A binder for this site on a DinB family protein from Macrococcus faced a mixed chemical problem. Acidic side chains and exposed loop backbone offered charges and hydrogen bonds, while a neighbouring patch of phenylalanines and histidines presented ring surfaces. The loops of one 126-residue nanobody had to accommodate both.

Target sequence: MFRAKNDFLTQYRQEGETTLACIRELTDESLSQAVSELDRTLGEIAWHVVQSMIVFGERANLKLDGLSLEKPMPETQAELLSEAEKIFNQTLSEYEADVTDENLNDAVDFFGHNMPKGALLYAFITHQTHHRGQMSVLMRQADVKVPGIYGPSRDSE

Starting nanobody: QVQLVESGGGSVQAGGSLRLSCAASGNIFSGRPAGWFRQAPGKEREGVAALSSRARGAYYADSVKGRFTVSLDNAKNTVYLQMNSLKPEDTALYYCAAIVWDFSRDYFNELEYDYWGQGTQVTVSA

This is the structural model for those sequences.
Amino acid sequence: MFRAKNDFLTQYRQEGETTLACIRELTDESLSQAVSELDRTLGEIAWHVVQSMIVFGERANLKLDGLSLEKPMPETQAELLSEAEKIFNQTLSEYEADVTDENLNDAVDFFGHNMPKGALLYAFITHQTHHRGQMSVLMRQADVKVPGIYGPSRDSE
Amino acid sequence: QVQLVESGGGSVQAGGSLRLSCAASGNIFSGRPAGWFRQAPGKEREGVAALSSRARGAYYADSVKGRFTVSLDNAKNTVYLQMNSLKPEDTALYYCAAIVWDFSRDYFNELEYDYWGQGTQVTVSA
Repeated sequence: MFRAKNDFLTQYRQEGETTLACIRELTDESLSQAVSELDRTLGEIAWHVVQSMIVFGERANLKLDGLSLEKPMPETQAELLSEAEKIFNQTLSEYEADVTDENLNDAVDFFGHNMPKGALLYAFITHQTHHRGQMSVLMRQADVKVPGIYGPSRDSE
Repeated sequence: QVQLVESGGGSVQAGGSLRLSCAASGNIFSGRPAGWFRQAPGKEREGVAALSSRARGAYYADSVKGRFTVSLDNAKNTVYLQMNSLKPEDTALYYCAAIVWDFSRDYFNELEYDYWGQGTQVTVSA
């Protein structure tokens, strides 16, 4: 659970920038990479992470004007990156304006589960890191460079 | 605004079959999960059958496994529920629903569904 505003903002900035770094390395072809035909593709997982920024923001009671969950998954890496940058920067800015040390204790609802805002924001971070782990494996399978994540990778300088 | 419209309900004798259809305005079912729920008189609404994103997997309540089949026709943007070997306890108002963003992949948690149809009545006589 986050108990301090700056702890959350520092973590979200780092995790979001890392997610964007992964998306920058993707190609149009890599978006269809999957473990099997029964599993989500790399593009679907990336889009799911990007859309999670809207979902968790809304459940944390942010005002996210101009963002929509009804948009389909982008068909190109360039469009995916553009949407990801827009959504990340806007949600980060709105959190900077909305979150206080005090309101991290406010009750919020997440799909029928009541919890403190600070617990919701912790789940938001862990959800993103979980799916980005899936992305890094699929990126390797698609022969796409994987940037450093929590340290150097074999593709980083 | 996404709208879901169910059809194909009606009355049937026990052992009979019905096929429910759920047509969506817009292309909501492409790439997103869909579910069928039902509510019998005086009971809470319950999950019946569901498809994961792009119909990759199908999930069923224990009470309907082997009798009901959920499917997607992508070209028609329509989800179906084929109901075979119907029983009087299957009598209910049947709803289709769609998820915009699939968090927990718990397709029987109705709170994860963003769009709902008005329902179609199924009545199974003994």

All structures and outcomes were computed rather than measured, with each mutation's effect inferred from a model's assessment of the predicted interface. Residues are numbered sequentially along each chain, not by an antibody scheme.

In the starting design, R32 of the binder's CDR1 hydrogen-bonded to the backbone of target L69, E70 and K71, and R54 and R56 of CDR2 formed salt bridges with target E44. From CDR3, W101 lay against target H48, Q51, S52, V55, F111 and H127, while binder F103, L111 and E112 gathered around target F111. Each mutant was made from, and compared with, the best design so far, called the incumbent.

The CDR2 mutation R56G reduced predicted binding. Besides pairing with target E44, the arginine had hydrogen-bonded to the backbone of E37 and D39 and rested against L38 and D39. Glycine only grazed L38. The likely cost was the loss of a long, positive hydrogen-bond donor well suited to this acidic stretch, and R56 was retained.

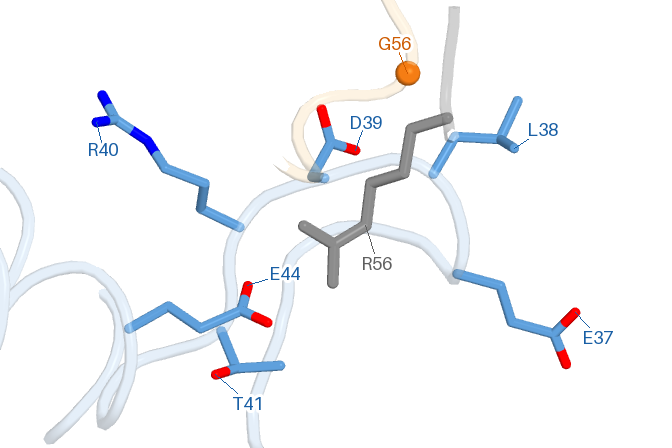
Binder mutation R56G, with the old side chain in gray, the new residue in orange, and target E37, L38, D39, R40, T41 and E44 in blue. Only one of the repeated predictions is pictured each time, with dashes for its possible hydrogen bonds; only those that persist from model to model count as bonds in the text.

With F103W in CDR3, predicted affinity stayed about the same. Phenylalanine had packed against target F110, F111 and H127, and tryptophan kept those partners while also reaching F56. The aromatic patch apparently had room for a larger ring system but offered no clear reward for it, so the starting design remained the incumbent.

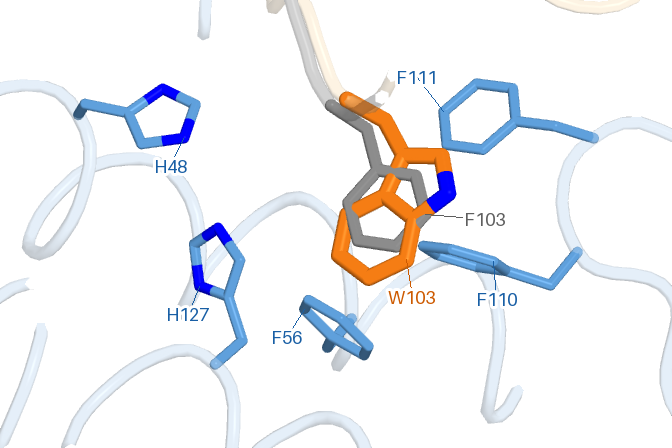
Binder mutation F103W among target H48, F56, F110, F111 and H127.

R105K, also in CDR3, left the nanobody far less likely to bind, by the model. The arginine had sat near target R40, a pairing of like charges, and the lysine kept the positive charge but made no lasting contact with the target. These contacts did not explain so large a drop from so conservative a mutation, which was discarded.

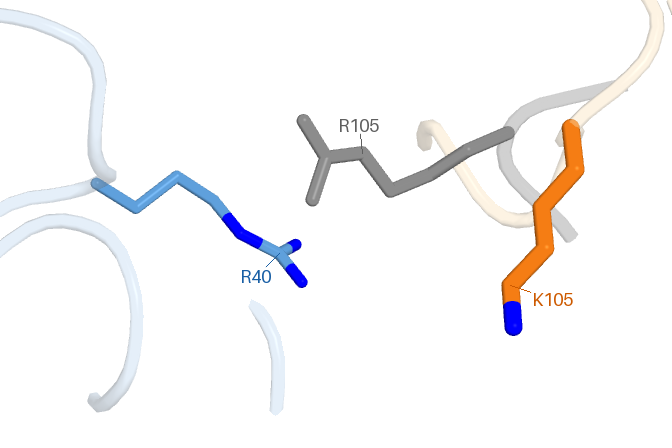
Binder mutation R105K beside target R40.

R105N, at the same position, came out roughly level with the incumbent in the prediction. Asparagine removed the charge near target R40 and, like lysine, found no steady partner. Arginine therefore seemed dispensable here, although relieving the apparent repulsion brought no evident gain. The incumbent was unchanged.

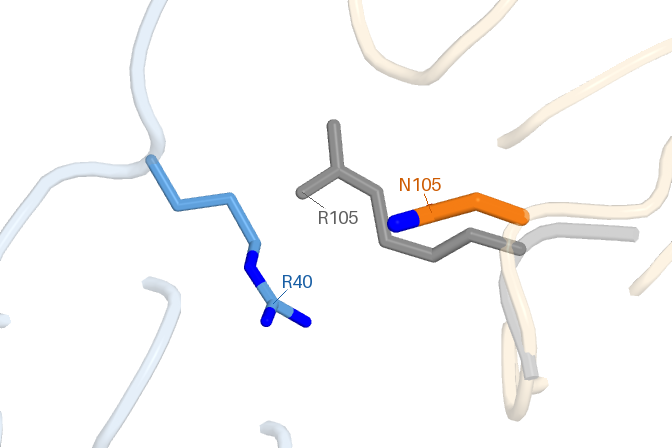
Binder mutation R105N beside target R40.

The mutant R32T/R54K/L111M/Y115S spanned all three CDRs, and its predicted affinity decreased sharply. In the incumbent, R32 had bonded to the backbone of the target's L69 to K71 loop, R54 had paired with E44, L111 had leaned on target F111, and Y115 had hydrogen-bonded to E70. The model could not place the mutant with confidence, so its new contacts were unknown. Shortening R32 and Y115 could plausibly have loosened the hold on that loop, but no single mutation could be blamed, and none was kept.

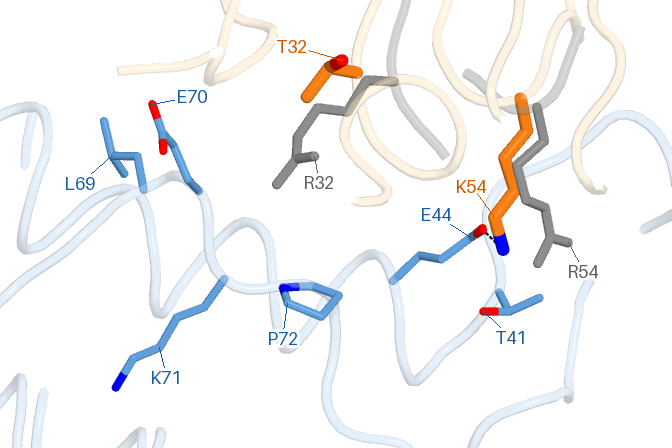
Binder mutations R32T and R54K with target T41, E44, L69, E70, K71 and P72.

F103I came out behind the incumbent in the prediction. Isoleucine still touched target F110 and F111 but no longer reached H127. Since tryptophan had been tolerated, the result suggested that hydrophobicity alone was not enough, and that a broad, flat ring fitted among the target's rings better than a short, branched chain. Phenylalanine stayed.

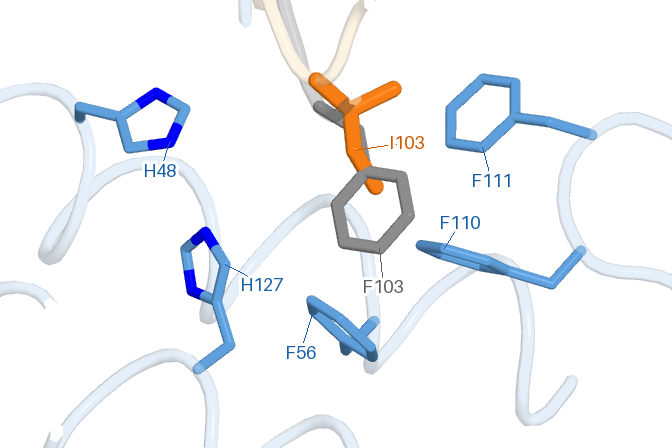
Binder mutation F103I among target H48, F56, F110, F111 and H127.

The CDR3 mutation D102Q improved predicted binding. Aspartate, between binder W101 and F103, had only brushed target R40 and H48, and glutamine only brushed H48. A neutral amide may have been cheaper than a carboxylate to shield partly from water at the interface, but such faint contacts did not establish a cause. The D102Q mutant became the incumbent.

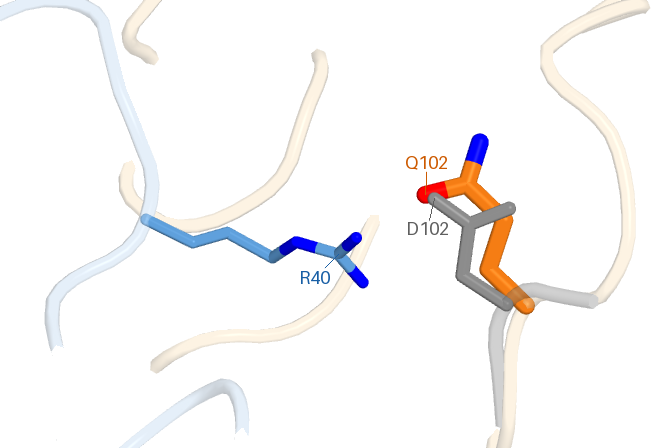
Binder mutation D102Q near target R40.

On that background, L111E in CDR3 left predicted binding essentially unchanged. Leucine had packed against target F111. Glutamate preserved that contact and extended it to G112, but also brought its charge close to target D109. Added packing and repulsion may have cancelled, and the mutation was not carried forward.

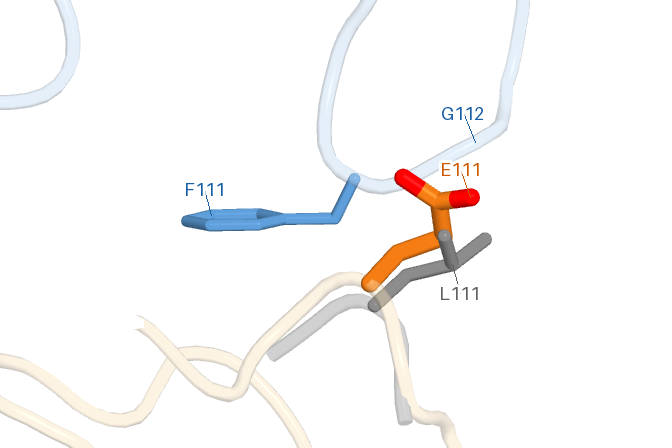
Binder mutation L111E with target F111 and G112.

The mutant Y115I was about as likely to bind as the incumbent, by the model. Tyrosine, at the end of CDR3, had both hydrogen-bonded to and rested on target E70, whereas isoleucine scarcely reached it. Elsewhere, binder R56 gained packing against target D39. The tyrosine's hydrogen bond thus appeared to contribute little, perhaps because water could satisfy the glutamate just as well. Y115 was left in place.

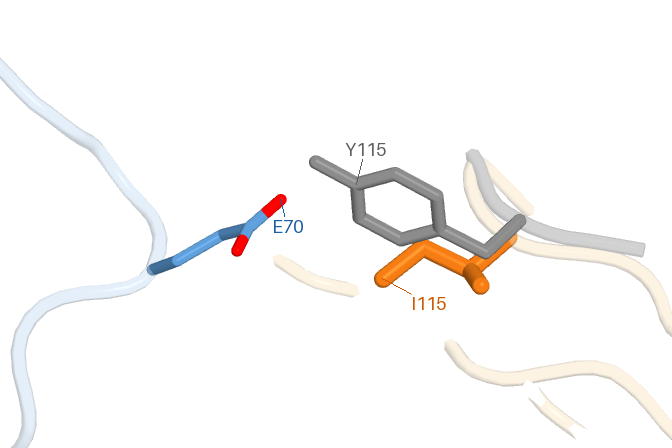
Binder mutation Y115I beside target E70.

S53T/R54Y/W101R/N109G altered CDR2 and CDR3 together and fell far behind in the prediction. Binder S53 and N109 had made only glancing contact with target E44 and F111, respectively, but R54 had formed a salt bridge with E44. W101 had hydrogen-bonded to the side chain and backbone of target H48 while packing across the surrounding helical surface. No reliable binding geometry emerged for the mutant, which was dropped. Exchanging that well-seated indole for a flexible, charged side chain was a natural suspect, although its effect could not be separated from those of R54Y and the other mutations.

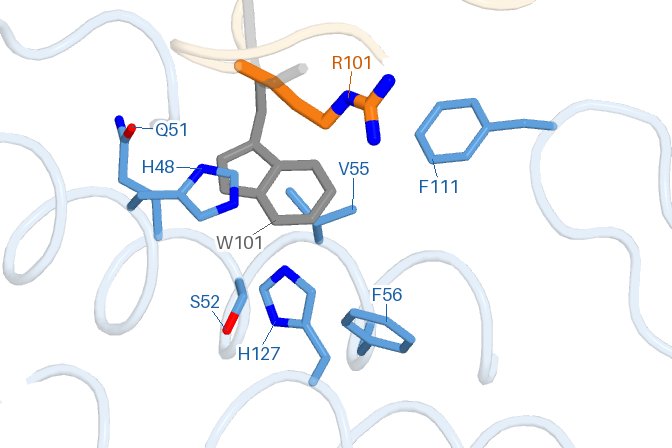
Binder mutation W101R, laid onto the earlier design's pose, with target H48, Q51, S52, V55, F56, F111 and H127.

With V100L in CDR3, predicted affinity increased. Valine had packed against target L69 alone, and the longer leucine covered both L69 and E70. Binder R56 also picked up packing against target D39, but that had happened with Y115I without benefit. The likelier explanation was a closer nonpolar fit to the loop already held by binder R32. L100 joined Q102 in the new incumbent.

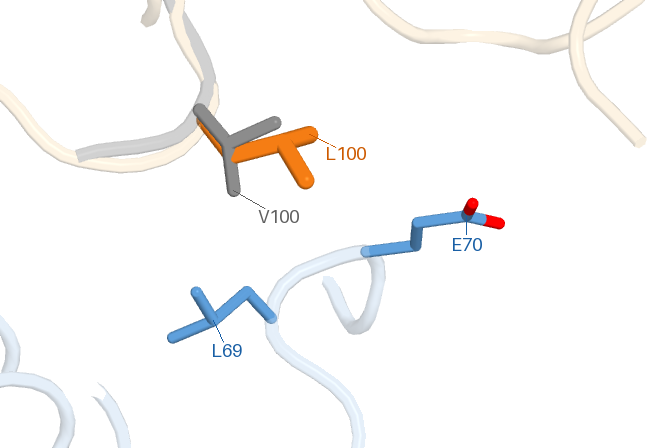
Binder mutation V100L with target L69 and E70.

E112M, further along CDR3, made no appreciable difference to predicted affinity. Glutamate had lain against target F111, while methionine settled on no target residue, and binder F103 lost its packing with target F110 and H127. That these contacts could go at no evident cost cautioned against attributing the F103I result to H127 alone. The incumbent stood.

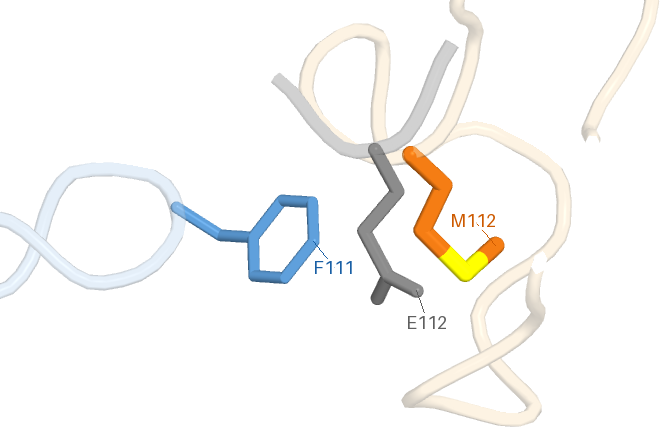
Binder mutation E112M beside target F111.

F103K greatly reduced predicted binding. Of the phenylalanine's target partners, F110, F111 and H127, lysine kept only F111, and binder L111 and E112 both lost their packing on that residue. New contacts appeared from binder V2 to target E70 and from binder S53 to target E44, without rescuing the mutant. A charge in the aromatic patch had probably unsettled this side of CDR3, and the mutation was rejected.

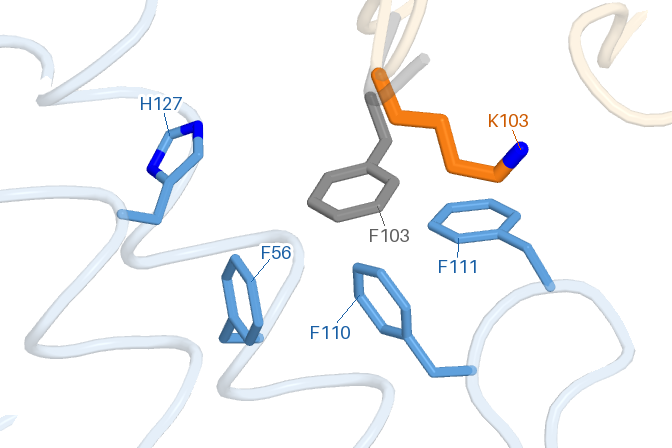
Binder mutation F103K among target F56, F110, F111 and H127.

F103D put the opposite charge at that position, and the nanobody became much less likely to bind, by the model. Aspartate formed hydrogen bonds to target H48 and H127 but gave up the ring's packing against F110, F111 and H127. Those bonds presumably could not repay the lost nonpolar contact and the cost of stripping water from a carboxylate. With both charges strongly disfavored, F103 remained.

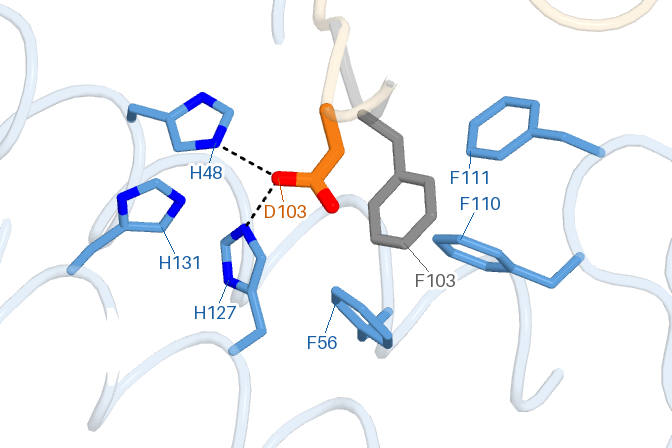
Binder mutation F103D among target H48, F56, F110, F111, H127 and H131.

S53A/R105D/L111Y/E112M combined mutations in CDR2 and CDR3 and came out ahead in the prediction. Alanine gave up the serine's slight touch on target E44, and position 105 had no steady target contact before or after. Tyrosine spread over target F111 and G112, where leucine had met only F111, while methionine merely skimmed the F111 ring on which glutamate had rested. Binder R56 lost its hydrogen bond to the backbone of target D39, and binder F103 lost its packing on target H127.

Tyrosine may have supplied the wider packing seen with L111E without placing a negative charge near target D109. Aspartate at 105 might also have suited target R40 at a distance. Neither was tested alone, and E112M by itself had been neutral, so the gain belonged to the set, which was carried forward whole.

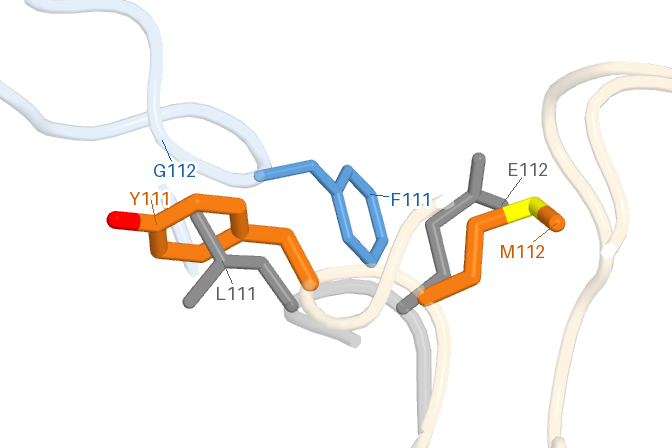
Binder mutations L111Y and E112M with target F111 and G112.

The best design overall was therefore S53A/V100L/D102Q/R105D/L111Y/E112M. By the model, it was far more likely to bind than the starting nanobody, and its interface was predicted with confidence.

Final nanobody: QVQLVESGGGSVQAGGSLRLSCAASGNIFSGRPAGWFRQAPGKEREGVAALSARARGAYYADSVKGRFTVSLDNAKNTVYLQMNSLKPEDTALYYCAAILWQFSDDYFNEYMYDYWGQGTQVTVSA

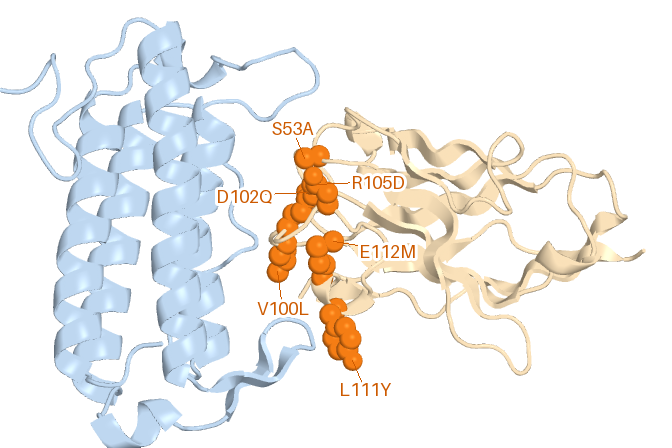
The whole final complex, with the target in pale blue, the binder in pale orange, and side chains that differ from the start as orange spheres.

Taken together, the predictions favored arginines facing the target's acidic and exposed backbone groups, and aromatic or nonpolar CDR3 side chains over the rest of the site. Binder R32 held the backbone of target L69 to K71, R54 and R56 paired with target E44, and R56 also bonded to the backbone of E37. W101 covered the helical surface around target H48. Of these residues, only R56 was mutated alone, so the case for the others rested on their contacts and on combined mutants.

The model preferred an aromatic ring at binder position 103, next to target F111, along with leucine over valine at 100 and glutamine over aspartate at 102. Tyrosine at 111 was favored as part of a combination, while positions 112 and 115 tolerated the single replacements tried. The predictions argued against removing the R56 side chain, placing isoleucine or especially a charge at 103, and replacing several of the main contact residues at once. They also disfavored lysine at 105, for reasons the contacts did not reveal.